# Design review: a minibinder against a CHRD domain-containing protein

The binder covered a patch of strands and adjoining loops on its target, a CHRD domain-containing protein. On this surface, a cluster of histidines lay among valines, prolines and a phenylalanine.

Target sequence: MNQGAEPASEASEPVVVALSAQNDSGMNGTATLTSMGGSTLVELALTGAPAGIVQPAHIHTGSCATIGGVVYPLEFPVNGVSATTLNVSLDAILAQLPLALNVHKSAEEVSVYVACGDLMR

Starting binder, 69 residues: GYNFTKRQEDLVERLLILVVVYIAKKKKKKLNQEIFEKVQRRVKENGDRIKSEKDLKEFAKEFIEEFLN

A model of the two together, with the target as the first chain:
């Protein structure tokens, strides 16, 4: 079918997840997952975040339409930015799909989502 | 791993958020998988005792004092 199809180990390229605003938050951006050998760097970059507010973020089972339980807690973004090193390979994360990366409004309003994206290969 | 009910999954997330906010406020530690796993275990073992927001906050305080101070 396609030229350039390598073994599924193309996880050496960063996986970029689009994070879309939820509940009219105005927060949009990306999560970038970069393979670090046996670890994965997860970087969140969102615009529209309230200044100085800690916003909980996790990778969950399921999808943005049907969020399941927490699989990987992330460093919580402040001003739309965080970086987390997970002690798990990117291939191992992607073997667990479907997964969604979800950002909550605040520690006090955890049931209110502000940004979410579905992880994909 | 543990089989978690939907209620237990919610409690894990809520407790984890309280713990991580504490960690961020103190700026001494970072969230890691070990802390997450301890939260999961504590909810599995004792989560049925959490009947209110007050109980949840007391549960979080006890966890913090045991594992983070």
């Amino acid at each position: 079918m396609n030229q350039g199809a390598e073994p599924a180990s193309e996880a050496s390229e960063p996986v970029v997840v689009a994070l879309s605003a939820q509940n009219d938050s105005g927060m949009n951006g990306t999560a970038t997952l970069t393979s670090m050998g046996g670890s994965t760097l997860v970087e969140l970059a969102l615009t529209g975040a309230p200044a100085g507010i800690v916003q909980p973020a996790h990778i969950h089972t399921g999808s943005c339409a049907t969020i399941g339980g927490v699989v990987y807690p992330l460093e919580f973004p402040v001003n739309g930015v965080s970086a987390t090193t997970l002690n798990v390979s990117l291939d191992a994360i992607l073997a667990q799909l479907p997964l969604a990366l979800n950002v909550h409004k605040s520690a006090e309003e955890v049931s209110v989502y502000v940004a979410c994206g579905d992880l994909m290969r | 791993g543990y089989n978690f009910t939907k209620r237990q999954e919610d409690l894990v997330e809520r407790l984890l958020i309280l713990v991580v906010v504490y960690i961020a406020k103190k700026k001494k530690k970072k969230l890691n998988q070990e802390i997450f796993e301890k939260v999961q275990r504590r909810v599995k073992e004792n989560g049925d005792r959490i009947k209110s927001e007050k109980d949840l906050k007391e549960f979080a305080k006890e966890f913090i004092e045991e594992f983070l101070n």

The binder's first helix made most of the contacts. Its Glu13 hydrogen-bonded to target His58, His60 and His104, while its Glu9, Leu16, Ile17 and Val20 rested on the surrounding, largely nonpolar surface. Binder Leu31, in a loop, and Phe36, in the second helix, both met target Pro73.

Each design was compared with the baseline, meaning the best design up to that point. All structures and binding effects were computed, and experiments would be needed to confirm them.

## 1. I17L

With I17L in place, predicted binding fell sharply. Binder Ile17 had nestled among target Pro56, His58, Phe76, Ala107 and Val110, whereas the leucine variant could not be placed reliably. Leucine has the same size but branches farther from the backbone, which suggested that shape mattered here as well as hydrophobicity.

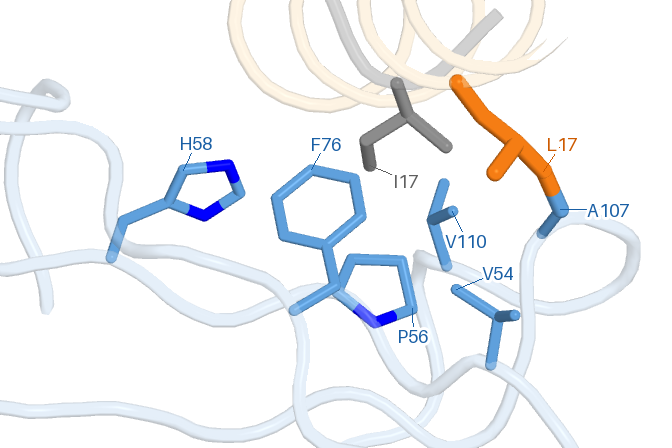
I17L is shown near target Pro56, His58 and Phe76, with the old side chain gray, the new one orange and target residues blue. The close-ups each come from a single predicted structure, whose polar contacts are dashed; the discussion ignores those that don't recur across predictions.

## 2. E13D

The modelled interaction of the E13D variant lost much of the baseline's strength. No dependable bound arrangement emerged. Aspartate kept the charge of binder Glu13 but was one methylene shorter, and probably could not reach the target histidines from the same helix position.

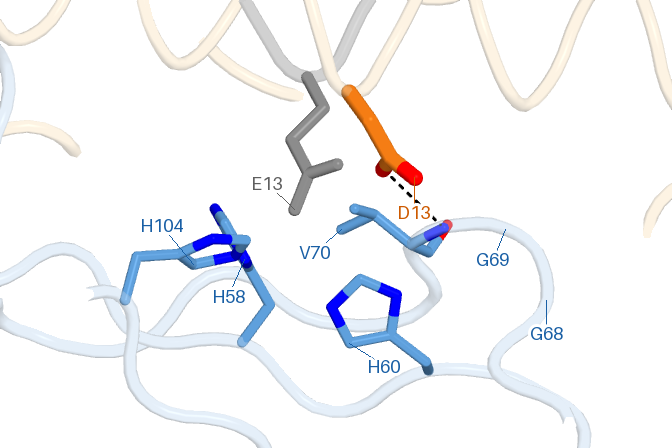
E13D is shown with target His58, His60, Val70 and His104.

## 3. E13F

E13F was predicted to be highly unfavorable for binding, and the geometry of the complex became uncertain. Phenylalanine could not replace the glutamate's hydrogen bonds to target His58, His60 and His104, and its ring may also have crowded them.

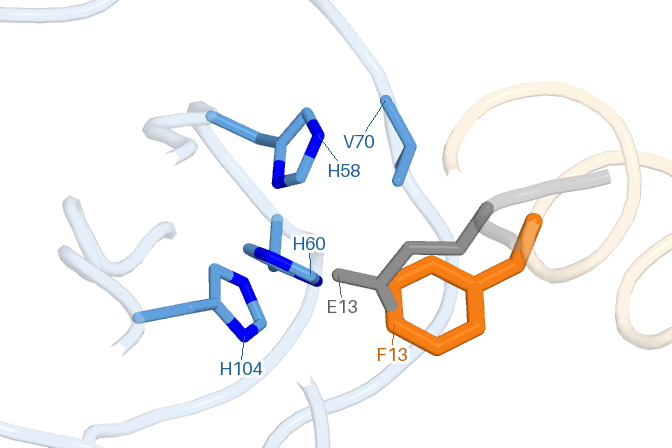
E13F appears beside target His58, His60, Val70 and His104.

## 4. I17Y

For I17Y, the computed effect on binding was strongly unfavorable. The packing of binder Ile17 gave way to a complex too uncertain to interpret. A long ring with a polar tip was plausibly a poor match for the space between target Pro56, Phe76 and Val110.

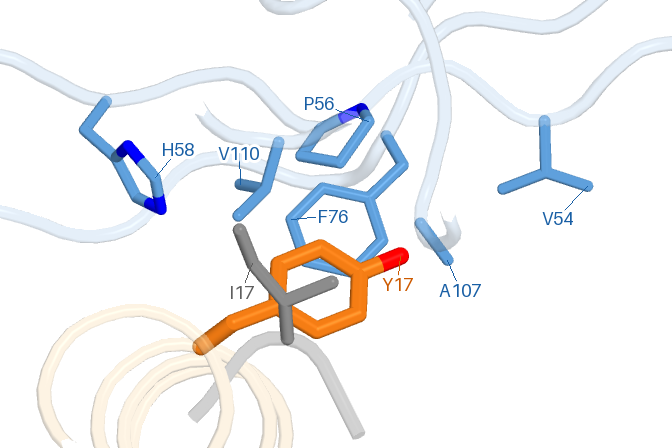
I17Y is drawn among target Pro56, His58, Phe76, Ala107 and Val110.

## 5. A24Q

The A24Q variant was predicted to bind the target far better. Binder Ala24, on the first helix, had made no lasting contact. Glutamine lay against target Phe76 and hydrogen-bonded to its backbone. The longer side chain apparently bridged a gap, anchoring another turn of the helix through its amide. A24Q was carried forward as the new baseline.

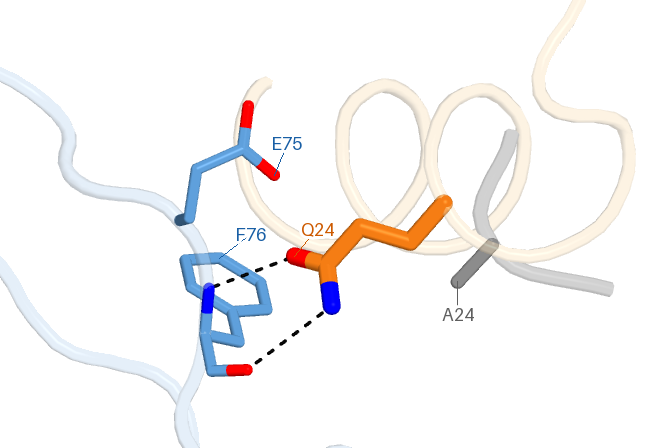
A24Q is shown next to target Glu75 and Phe76.

## 6. L16Y

The binder was changed by L16Y, and a large impairment of predicted binding followed. In the baseline, Leu16 of the first helix touched target Val70 and Pro73. Tyrosine kept Pro73 but traded Val70 for Phe76. Binder Gln24 also lost its packing against target Phe76, as did binder Phe36 against target Val71, so the larger ring seemed to disturb its neighbors.

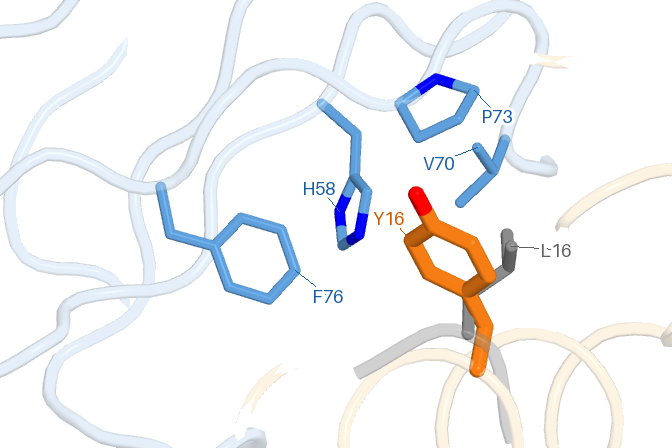
L16Y is shown with target His58, Val70, Pro73 and Phe76.

## 7. F59V

With F59V in place, computed binding rose. Neither residue at this position in the binder's third helix made a steady contact with the target, so the contacts did not explain the gain. Altered packing within the binder was one possibility. The baseline now carried A24Q+F59V.

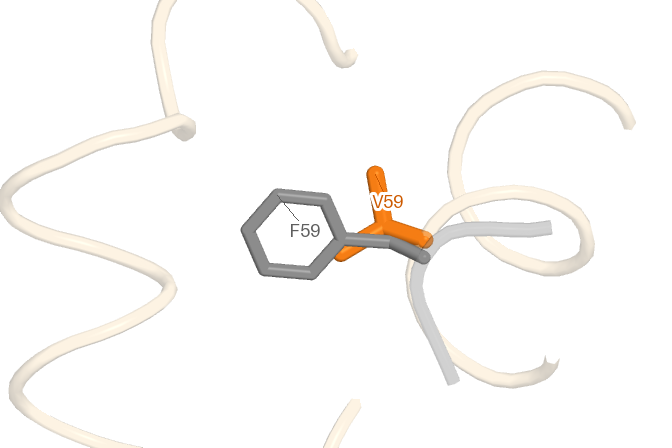
F59V is shown with no target residue close enough to draw.

## 8. Q24M

The interaction made by the Q24M variant was predicted to be much weaker than the baseline's, and no trustworthy pose was found. Methionine offered similar length without an amide. This pointed to the hydrogen bond with the target Phe76 backbone as an important part of what binder Gln24 supplied.

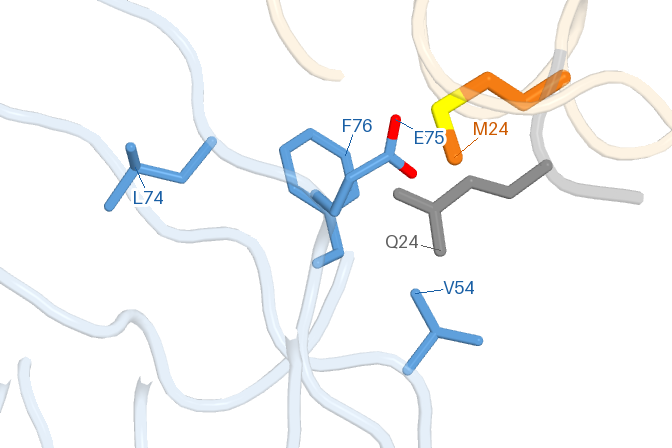
Q24M appears near target Val54, Leu74, Glu75 and Phe76.

## 9. E65K

E65K was about neutral for predicted binding. This position in the binder's third helix did not engage the target with either side chain, which likely explained why a charge reversal mattered so little. The swap was not kept.

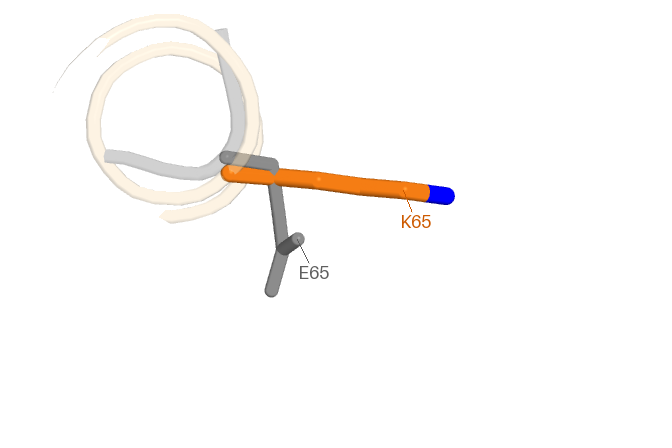
E65K is shown without target residues, none being near enough.

## 10. K27G

For K27G, the modelled effect on binding was roughly neutral. Neither lysine nor glycine in this binder loop held a contact with the target, and the extra backbone freedom of glycine appeared to be tolerated. The baseline retained Lys27.

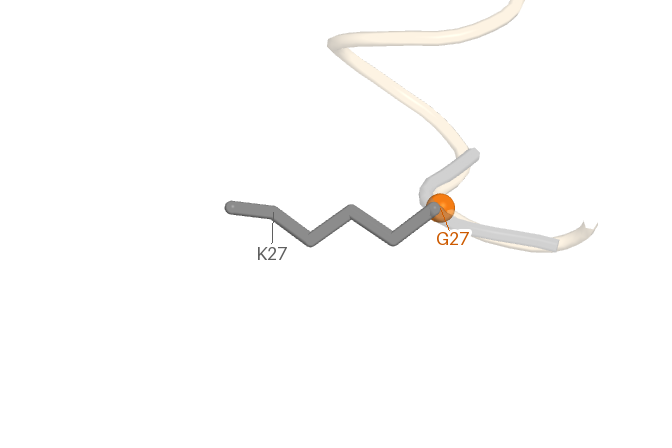
K27G is shown with no target residue in drawing range.

## 11. V20F

The V20F variant was expected to bind the target worse. Binder Val20, on the first helix, had rested against target Phe76, and phenylalanine touched Pro73 as well. The added contact brought no benefit, perhaps because the helix sat too close to the target to accommodate more bulk comfortably.

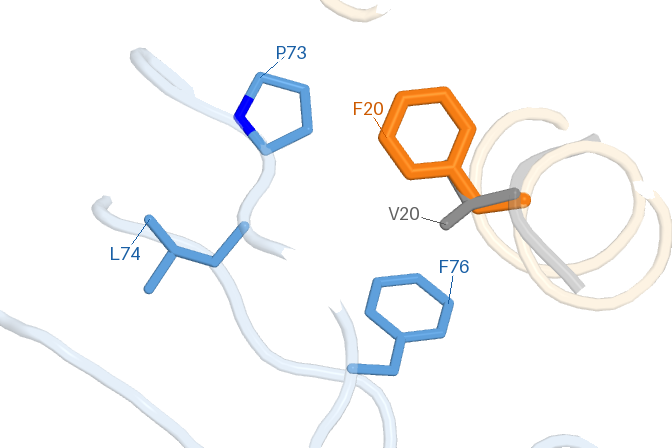
V20F is drawn beside target Pro73, Leu74 and Phe76.

## 12. F36Y

The binder received F36Y, and its computed binding was severely impaired. Binder Phe36 had covered target Val70, Val71 and Pro73, but the variant had no well-defined placement. Tyrosine added only a hydroxyl, which may have clashed or been buried without a hydrogen-bond partner.

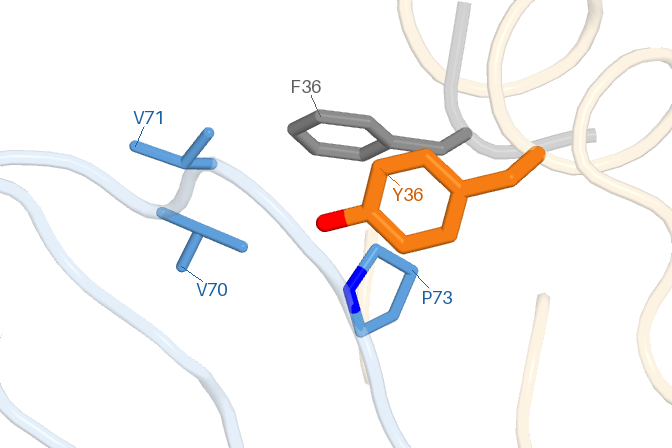
F36Y is shown near target Val70, Val71 and Pro73, with the variant laid onto the earlier design's pose.

## 13. I17E

With I17E in place, predicted binding dropped steeply. Glutamate still touched target Pro56, Ala107 and Val110 and formed a hydrogen bond to His58, but no longer met Phe76. Binder Glu13 lost its bonds to target His58 and His60, and binder Leu31 left target Pro73, although binder Val21 gained target Val54. The new carboxylate may have competed with Glu13 while bringing charge into a mostly nonpolar site.

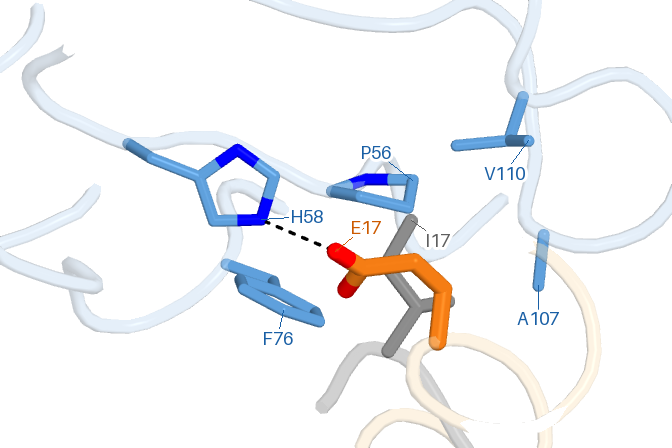
I17E is shown among target Pro56, His58, Phe76, Ala107 and Val110.

## 14. V20L

The V20L variant's modelled interaction lost a great deal of strength against the baseline. Where binder Val20 had met target Phe76, leucine yielded no reliable complex. Both larger residues tried here fared worse, suggesting limited room, though size alone did not explain why leucine cost more than phenylalanine.

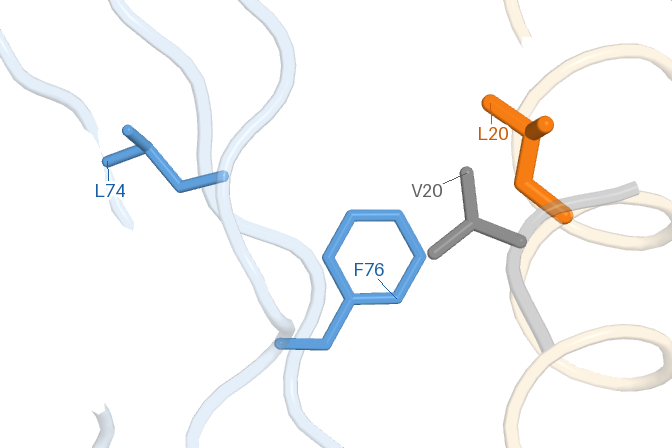
V20L appears next to target Leu74 and Phe76.

## 15. Q24V

Q24V was very unfavorable for computed binding. Valine only grazed target Val54, making neither the packing nor the backbone hydrogen bond that binder Gln24 had with target Phe76. Taken with alanine and methionine, this implied that the position needed both reach and a hydrogen-bonding tip.

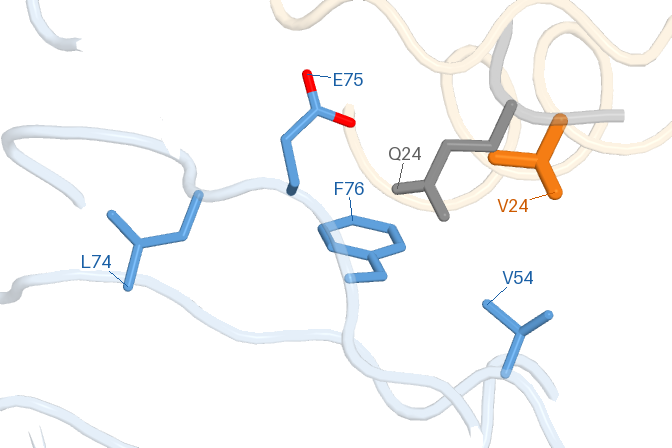
Q24V is drawn with target Val54, Leu74, Glu75 and Phe76.

## 16. L31A

For L31A, the predicted effect on binding was close to neutral. In the baseline, binder Leu31 lay across target Pro73, Leu74 and Glu75, and alanine gave up these contacts. Meanwhile, binder Val21 picked up target Val54 and Ala107, and binder Asn32 reached target Pro73, which may have compensated. The swap was not adopted.

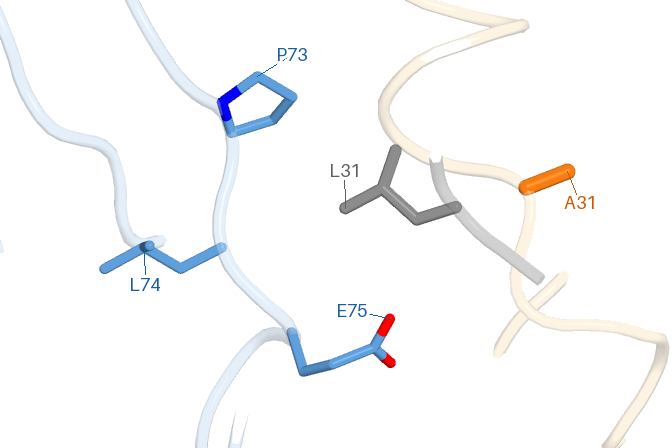
L31A is shown alongside target Pro73, Leu74 and Glu75.

## 17. E13Q

The E13Q variant was predicted to bind the target less well. Glutamine stayed against target His58 and Val70 but made none of the glutamate's hydrogen bonds to the histidines. Its similar shape may have made the loss milder than with aspartate or phenylalanine, yet the carboxylate itself appeared to matter.

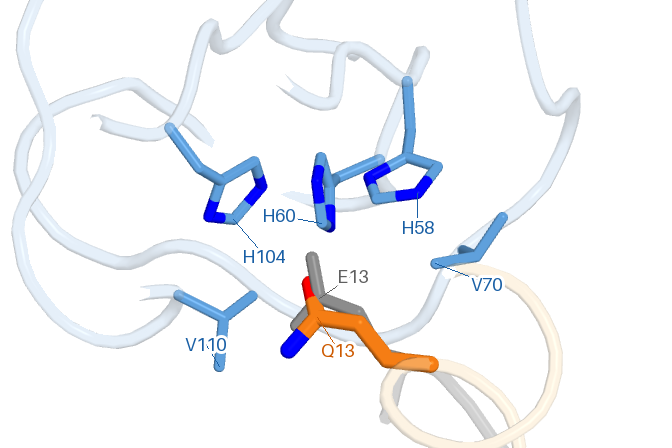
E13Q is shown with target His58, His60, Val70 and His104.

## The final design and the target's preferences

The best design was A24Q+F59V, with a confidently modelled interface and far better predicted binding than the starting binder.

Final sequence: GYNFTKRQEDLVERLLILVVVYIQKKKKKKLNQEIFEKVQRRVKENGDRIKSEKDLKEVAKEFIEEFLN

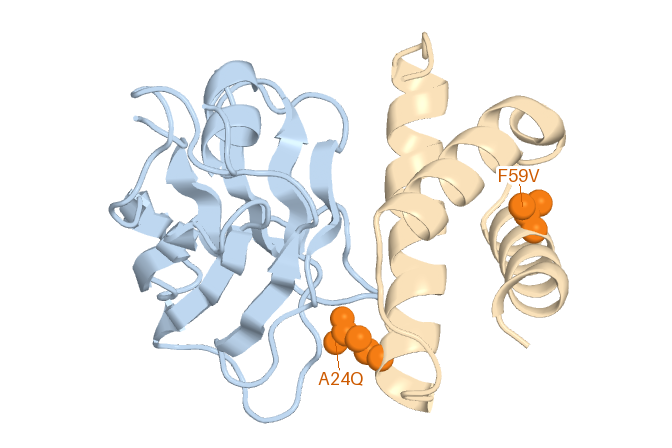
The whole final complex is shown with the target pale blue, the binder pale orange and the side chains changed by A24Q+F59V as orange spheres.

The predictions favored a binder whose first helix combined well-placed polar groups with compact hydrophobic ones. Position 13 called for a carboxylate of glutamate's length, facing target His58, His60 and His104. Position 24 did best with glutamine, whose amide reached the backbone of target Phe76. Between them, binder Leu16, Ile17 and Val20 were preferred against the surface around target Pro56, Pro73 and Phe76. On the second helix, the nonpolar ring of Phe36 suited target Val70, Val71 and Pro73.

The predictions disfavored extra bulk at binder positions 16 and 20, altered branching, a ring or an acid at 17, and a hydroxyl at 36. They also penalized shortening or neutralizing Glu13 and removing the amide of Gln24. Binder positions 27, 31 and 65 each tolerated the one swap tried, and valine was favored over phenylalanine at 59 despite having no steady contact with the target.